# Side-chain choices for a minibinder against LprB

The putative lipoprotein LprB from Mycobacterium bovis poses a mixed chemical problem. The site combines a largely polar sheet, a hydrophobic loop and a helix carrying both charges. A binder has to cover the greasy parts while compensating polar groups for the water they lose.

Target sequence: CSDSGDNKPGATIPSTPANAEGRHGPFFPQCGGVSDQTVTELTRVTGLVNTAKNSVGCQWLAGGGILGPHFSFSWYRGSPIGRERKTEELSRASVEDINIDGHSGFIAIGNEPSLGDSLCEVGIQFSDDFIEWSVSFSQKPFPPPCDIAKELTRQSIANSK

Starting 92-residue minibinder: MVKLLRRLKVMAPDAYDGKEKQSYLLVVEIEGEYYLGYVPSDVDLNKPPPFSVIKFFSDGSKKPLKPGDKYFDDVRNSVVKFLDKLKKKLNQ

Computed backbone of the complex, before any changes:
Amino acid sequence: CSDSGDNKPGATIPSTPANAEGRHGPFFPQCGGVSDQTVTELTRVTGLVNTAKNSVGCQWLAGGGILGPHFSFSWYRGSPIGRERKTEELSRASVEDINIDGHSGFIAIGNEPSLGDSLCEVGIQFSDDFIEWSVSFSQKPFPPPCDIAKELTRQSIANSK
Amino acid sequence: MVKLLRRLKVMAPDAYDGKEKQSYLLVVEIEGEYYLGYVPSDVDLNKPPPFSVIKFFSDGSKKPLKPGDKYFDDVRNSVVKFLDKLKKKLNQ
Repeated sequence: CSDSGDNKPGATIPSTPANAEGRHGPFFPQCGGVSDQTVTELTRVTGLVNTAKNSVGCQWLAGGGILGPHFSFSWYRGSPIGRERKTEELSRASVEDINIDGHSGFIAIGNEPSLGDSLCEVGIQFSDDFIEWSVSFSQKPFPPPCDIAKELTRQSIANSK
Repeated sequence: MVKLLRRLKVMAPDAYDGKEKQSYLLVVEIEGEYYLGYVPSDVDLNKPPPFSVIKFFSDGSKKPLKPGDKYFDDVRNSVVKFLDKLKKKLNQ
């Protein structure tokens, strides 16, 4: 048990009552309810392979290659969105607040000199949960990644229960 | 020279139970070749991280690296550096 907020081993920040597990948001279907066809249509990348598909996320690669375009949906249950926002701030060219359909979160843009703004990630908070869509391209031309990430997020919100 | 090219959100098998879980993938270039460093996104920042290192070949094949293999420590250090920066930022 921890009894202080210092950085020593065993330190924790007590903020949640012992039995307060009910602050979850809605249920998200597999892949946030978004089909492989919708991902293909929005990204305009043919030959996508769904390389991971489970209750906490989905991943699509072109021809299975990690150096190519990469798209993913993640559902983080009981995890603070703030840690994810901090990782974005370390790695991305910009991170801004966003609101999608009344739900708060972040939108982050990744930039590469040869490609420009080729990556966009949207994270949206639902009580003590969050979801995240990650959209990353590896070669030109590509549709605007943030338009895609926002639309995928809107659809996942609409598909949630 | 060790160059971090990309950091991605991926689903990768967990080192302990094999279930796919959200992870950070660092794509690192060393001497013109590509290496992949994986670490779970929910990793405990106060403990040594579980991670894996893979060499990615131009023909698309992959080879897991072990401690002592060439450049294993360089890729591991890139992962550790990223996690140290995250820990520092969370403590601000």

All structures and outcomes here are computed, not measured. Each step makes one or more swaps in the baseline, meaning the best design so far. Swapped positions always belong to the binder.

## The first strand and the loop beside the target helix

Step 1 combines R7H and V43R. Binder R7 hydrogen-bonds to and rests against target S91, and its backbone bonds to target R92. The V43 backbone bonds to target R83. Carrying both swaps, the binder is predicted to attach less firmly, so neither is kept.

Those bonds survive, and H7 adds packing against target T87 and R92, but binder Q22 loses its contacts with target V56 and S74. The binder may have shifted, though neither swap can be blamed alone.

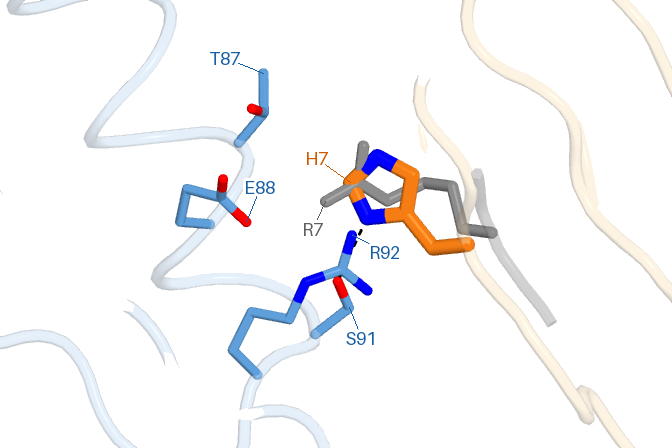
R7H beside target T87, S91 and R92, with the old side chain gray, the new one orange and target residues blue. Each close-up shows one of several predicted models, with close polar atoms joined by dashes; some don't hold up in repeat predictions, and the text doesn't count them.

Step 2 tries R6H, Q22R and Y24N. R6 hydrogen-bonds to target S136 and the L67 backbone. Q22 lies across target V56, S74 and Y76, while Y24 bonds to target E84 and touches T87. The trio is expected to leave affinity about where it was, and the baseline stays.

H6 now bonds to target E112, and R22 to target S74 and the F73 backbone, while N24 hardly reaches T87. Gains and losses may cancel.

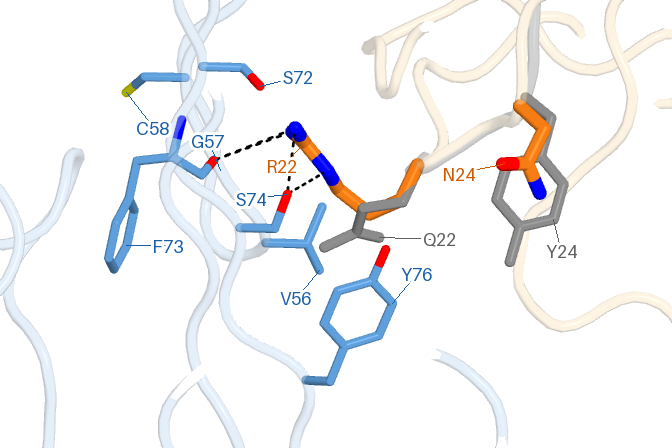
Q22R and Y24N, shown with target V56, F73, S74 and Y76.

Step 3 pairs R6L with E20S. R6 holds its bonds to target L67 and S136, and E20 rests on target A52. If tested, this pair should come out ahead of the baseline, and both swaps are carried forward.

L6 only grazes target E112, while the S20 backbone gains a hydrogen bond to target N54. The arginine's bonds appear dispensable. The new backbone bond could explain the gain, but the pairing leaves that open.

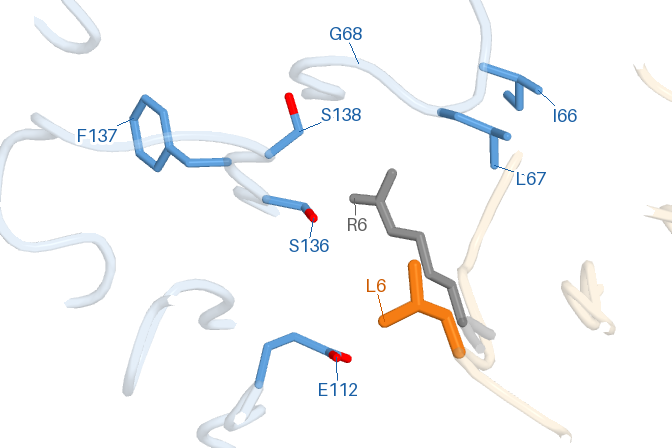
R6L among target L67, E112, S136 and S138.

Step 4 is V43E alone, at the loop residue whose backbone bonds to target R83. The sequence containing it is predicted to bind far more loosely, so valine stays.

No reliable bound arrangement emerges, leaving no contacts to interpret. Glutamate near arginine looks attractive on paper, but a longer, charged side chain may disturb a loop that binds through its main chain.

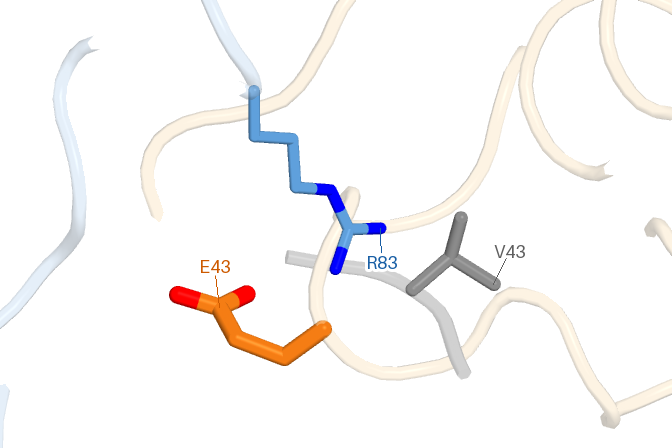
V43E, shown with target R83.

Step 5 is R7V. In this baseline, R7 hydrogen-bonds to target S91 and the target L90 backbone, and its own backbone bonds to R92. The valine binder is a stronger predicted hit and becomes the baseline.

V7 retains the packing on S91 and the backbone bond to R92. Binder K9 gains a bond to target T87, and binder F82 meets target L90. This swap is isolated, so it earns the credit. Valine's preference for strands may steady the backbone contact without the cost of immobilizing a long side chain.

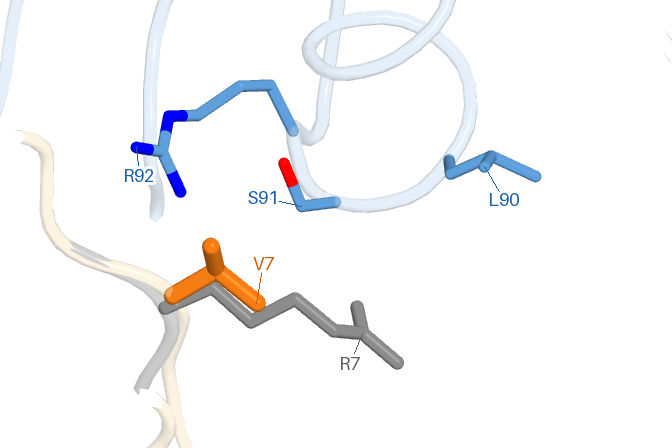
R7V next to target L90, S91 and R92.

## The target's sheet and hydrophobic loop

Step 6 brings M11Q, L25Y and V43W. M11 covers target A52, G57 and Q59 and makes a backbone bond to Q59. L25 touches target I66, and V43 holds its bond to target R83. With these three, the binder is modelled as attaching far less firmly, and all are dropped.

Q11 trades the Q59 contact for bonds to target S74 and the F73 backbone. W43 loses the bond to R83, while Y25 still touches I66. Losing two backbone anchors is a plausible cause, though each swap's share is unknown.

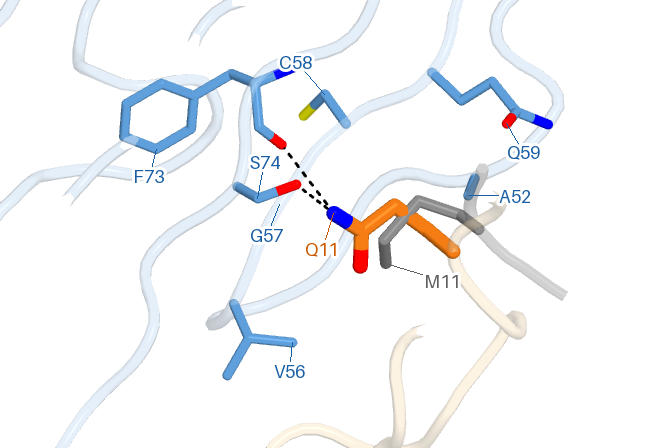
M11Q with target A52, G57, Q59, F73 and S74.

Step 7 combines Y24T and S41Y. Y24 contacts target E84 and T87, and the S41 backbone bonds to target R83. The swaps are expected to leave affinity essentially intact, and the baseline is unchanged.

T24 has no lasting contact, while Y41 keeps the backbone bond and adds packing against target A11 and Y76. One ring may be making up for the loss of the other.

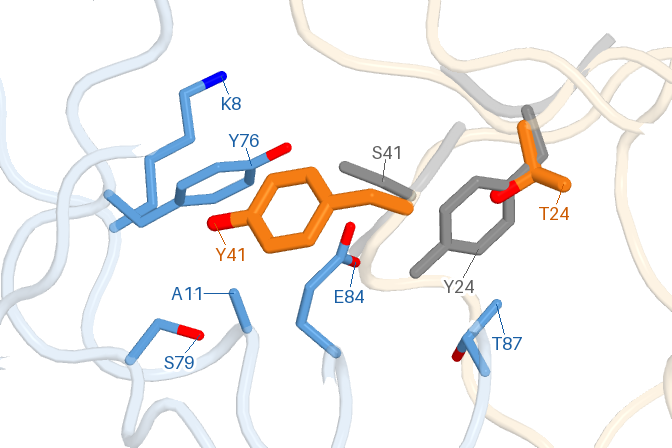
S41Y and Y24T with target A11, Y76, E84 and T87.

Step 8 tries Y38V and F56M. Y38 just brushes target I66, and F56 sits against target L67. In a test, this variant should fall behind the baseline, so it is set aside.

V38 makes no stable contact. M56 touches both I66 and L67, but binder L25 loses I66 and binder F82 loses target T87. Removing two aromatic rings may loosen the binder's own packing, which interface contacts alone cannot confirm.

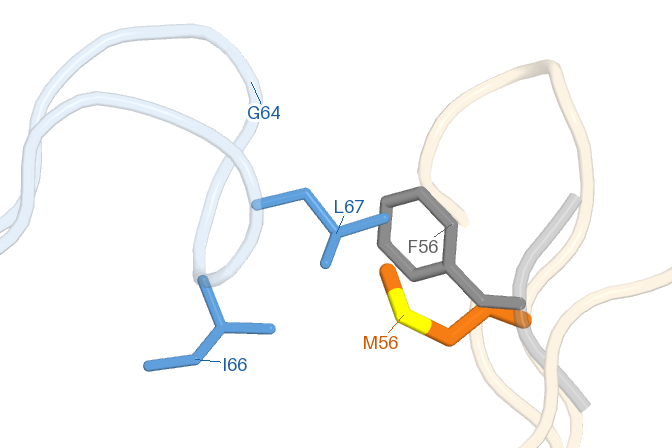
F56M beside target G64, I66 and L67.

Step 9 makes M11F, S20P and K62M. M11 occupies the patch around target G57, the S20 backbone bonds to target N54, and K62 has no regular partner. This sequence is predicted to bind about as tightly as the baseline and is not adopted.

F11 keeps the backbone bond to target Q59 and spreads onto V56, C58, S72 and S74. P20 keeps the N54 bond and touches target A52, while M62 stays unengaged. Wider contact brings no evident benefit in this combination.

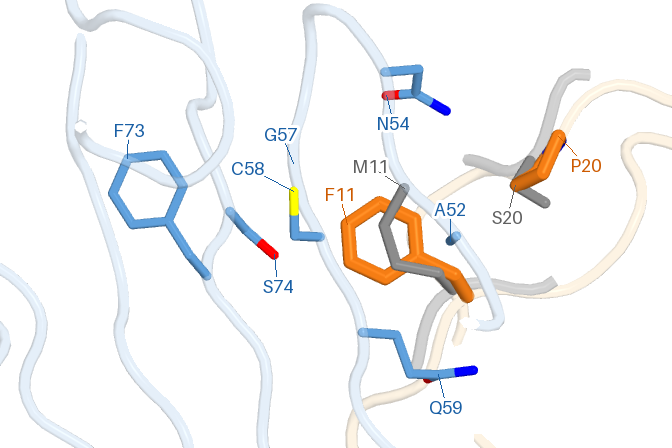
M11F and S20P with target A52, N54, C58, Q59 and S74.

Step 10 pairs K19V with S20H. K19 has no persistent target contact, and S20 has its backbone bond to target N54. The resulting binder is a comparable predicted hit, so the baseline holds.

V19 skims N54. H20 preserves the N54 bond, adds one to the target T51 backbone and leans on A52, while binder Y24 loses its bond to target E84. Position 20 probably tolerates variety because its recurring contact uses the main chain.

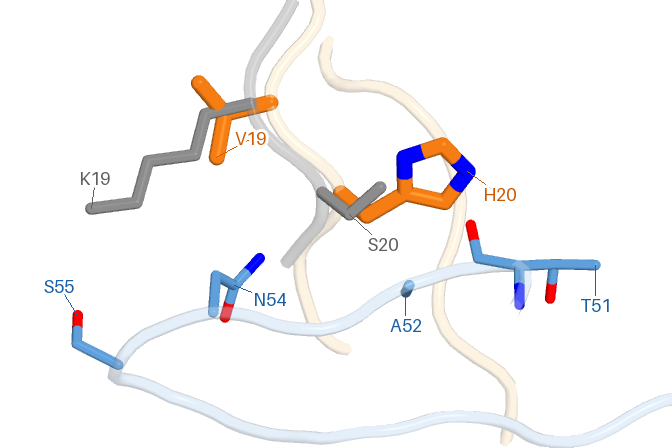
S20H and K19V near target T51, A52, N54 and S55.

## The rim of the interface and neighboring strands

Step 11 introduces N46D and K62E, at two positions with no consistent target contact. Carrying them, the binder is predicted to attach slightly more firmly, and both go forward.

D46 remains unengaged, E62 grazes target I66, and binder F56 gains packing on I66. The contacts explain little here, although the more negative overall charge might contribute.

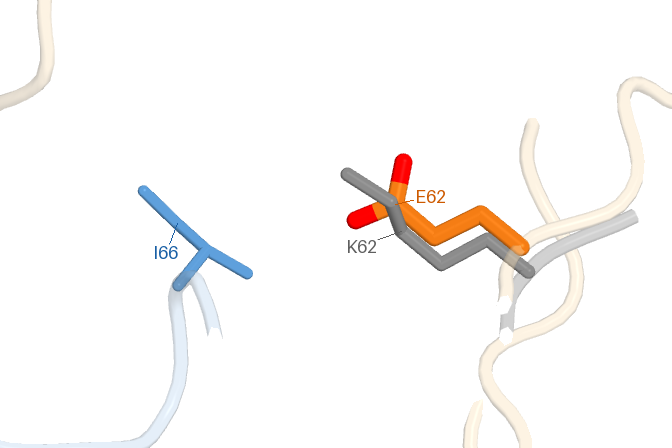
K62E near target I66.

Step 12 combines S20I, Q22P and F56Y. S20 bonds to target N54. Q22 bonds to the target V56 backbone and lies over V56, S74 and Y76, while F56 covers target I66 and L67. The set is expected to raise affinity slightly and joins the baseline.

I20 keeps the backbone bond, and P22 retains S74 and Y76 while giving up V56. Y56 preserves the packing and adds a hydrogen bond to the target G64 backbone. Tyrosine plausibly suits a greasy loop with an exposed main chain, but its effect is not isolated.

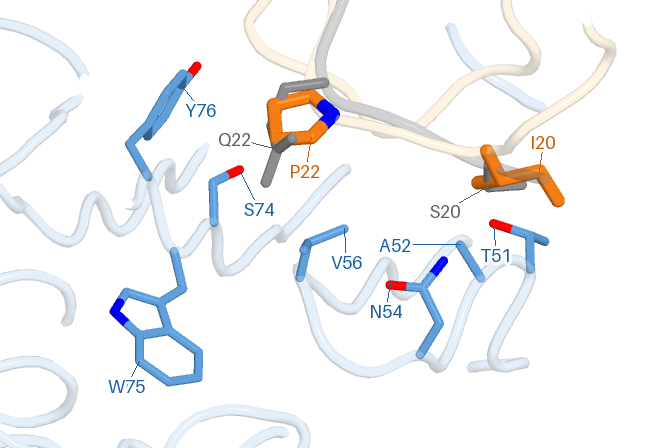
Q22P and S20I with target N54, V56, S74 and Y76.

Step 13 is Y34I, replacing a tyrosine that only brushes target L67. If tested, it should finish level with the baseline, so tyrosine stays.

I34 is just as marginal a contact. Binder Y56 loses its contacts with target G64 and I66 without a clear penalty, which cautions against leaning heavily on that hydrogen bond.

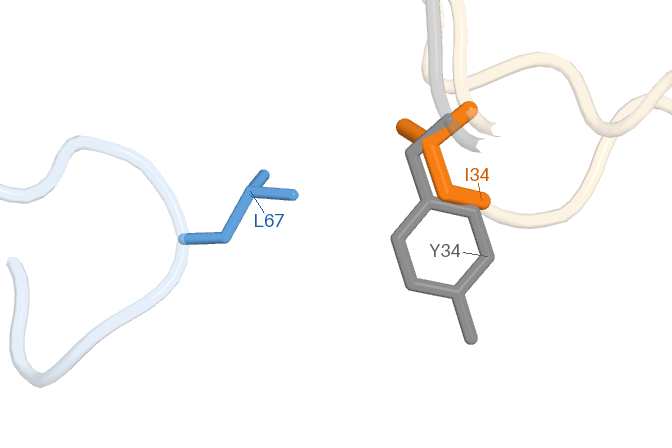
Y34I beside target L67.

Step 14 makes L6K, Y24N and F51I. L6 lightly touches target R92 and E112, Y24 bonds to target E84 and rests on E84 and T87, and F51 has no settled target contact. The sequence containing all three is predicted to bind slightly more tightly, and they are kept.

K6 forms a salt bridge with E112, N24 scarcely reaches T87, and I51 remains unengaged. Binder K9 loses its bonds to target T87 and E88 but also escapes the like charge of target R92. Better charge pairing may outweigh the lost contacts, although no single swap can claim the gain.

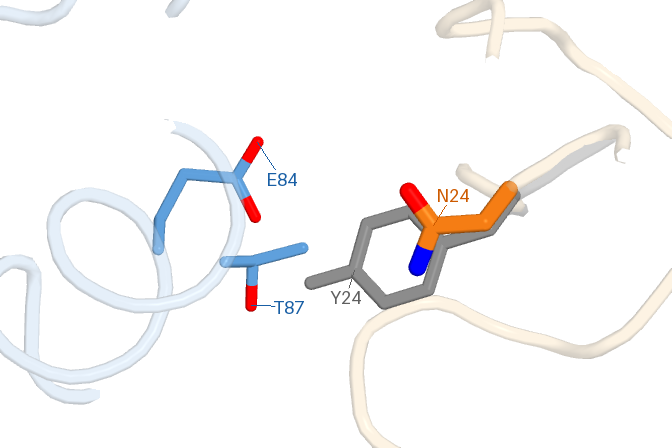
Y24N with target E84 and T87.

## The whole interface

The step 14 design is the overall best, with predicted binding far better than the start. Its net swaps are R6K, R7V, E20I, Q22P, Y24N, N46D, F51I, F56Y and K62E.

Final sequence: MVKLLKVLKVMAPDAYDGKIKPSNLLVVEIEGEYYLGYVPSDVDLDKPPPISVIKYFSDGSEKPLKPGDKYFDDVRNSVVKFLDKLKKKLNQ

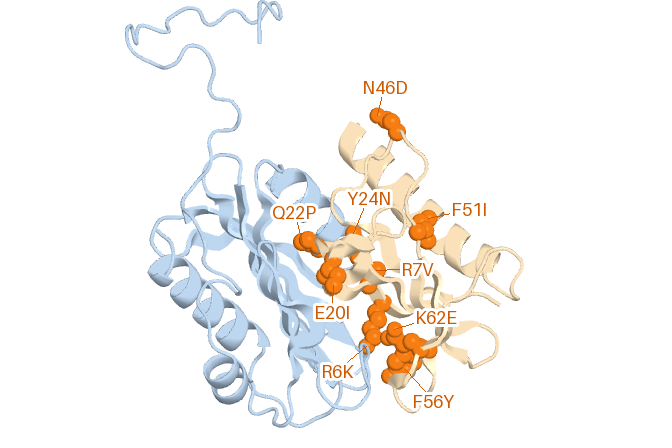
The final complex, with the target pale blue, the binder pale orange and side chains that differ from the start as orange spheres.

The predictions favor a binder anchored by backbone hydrogen bonds, from its position 7 to target R92, 9 to S72, 11 to Q59, 20 to N54, and both 41 and 43 to R83. Valine at 7 has the clearest support. Valine is also preferred at 43, where glutamate alone is strongly disfavored and combinations containing arginine or tryptophan fall behind. At 11, hydrophobic methionine or phenylalanine preserves the anchor, whereas the glutamine variant loses it.

Around those anchors, the favored design covers target I66 and L67 with binder V10, L25, V27 and an aromatic ring at 56. Its lysines at 6 and 9 pair with target E112 and E84. Binder F82, K85, L86, K89 and L90 lie against the target helix, though no swap tests them. Binder positions 20, 22, 24 and 34 look more forgiving. The predictions argue against large or charged residues at 43, against removing the rings at 38 and 56 together, and against trading backbone anchors for extra side-chain contacts.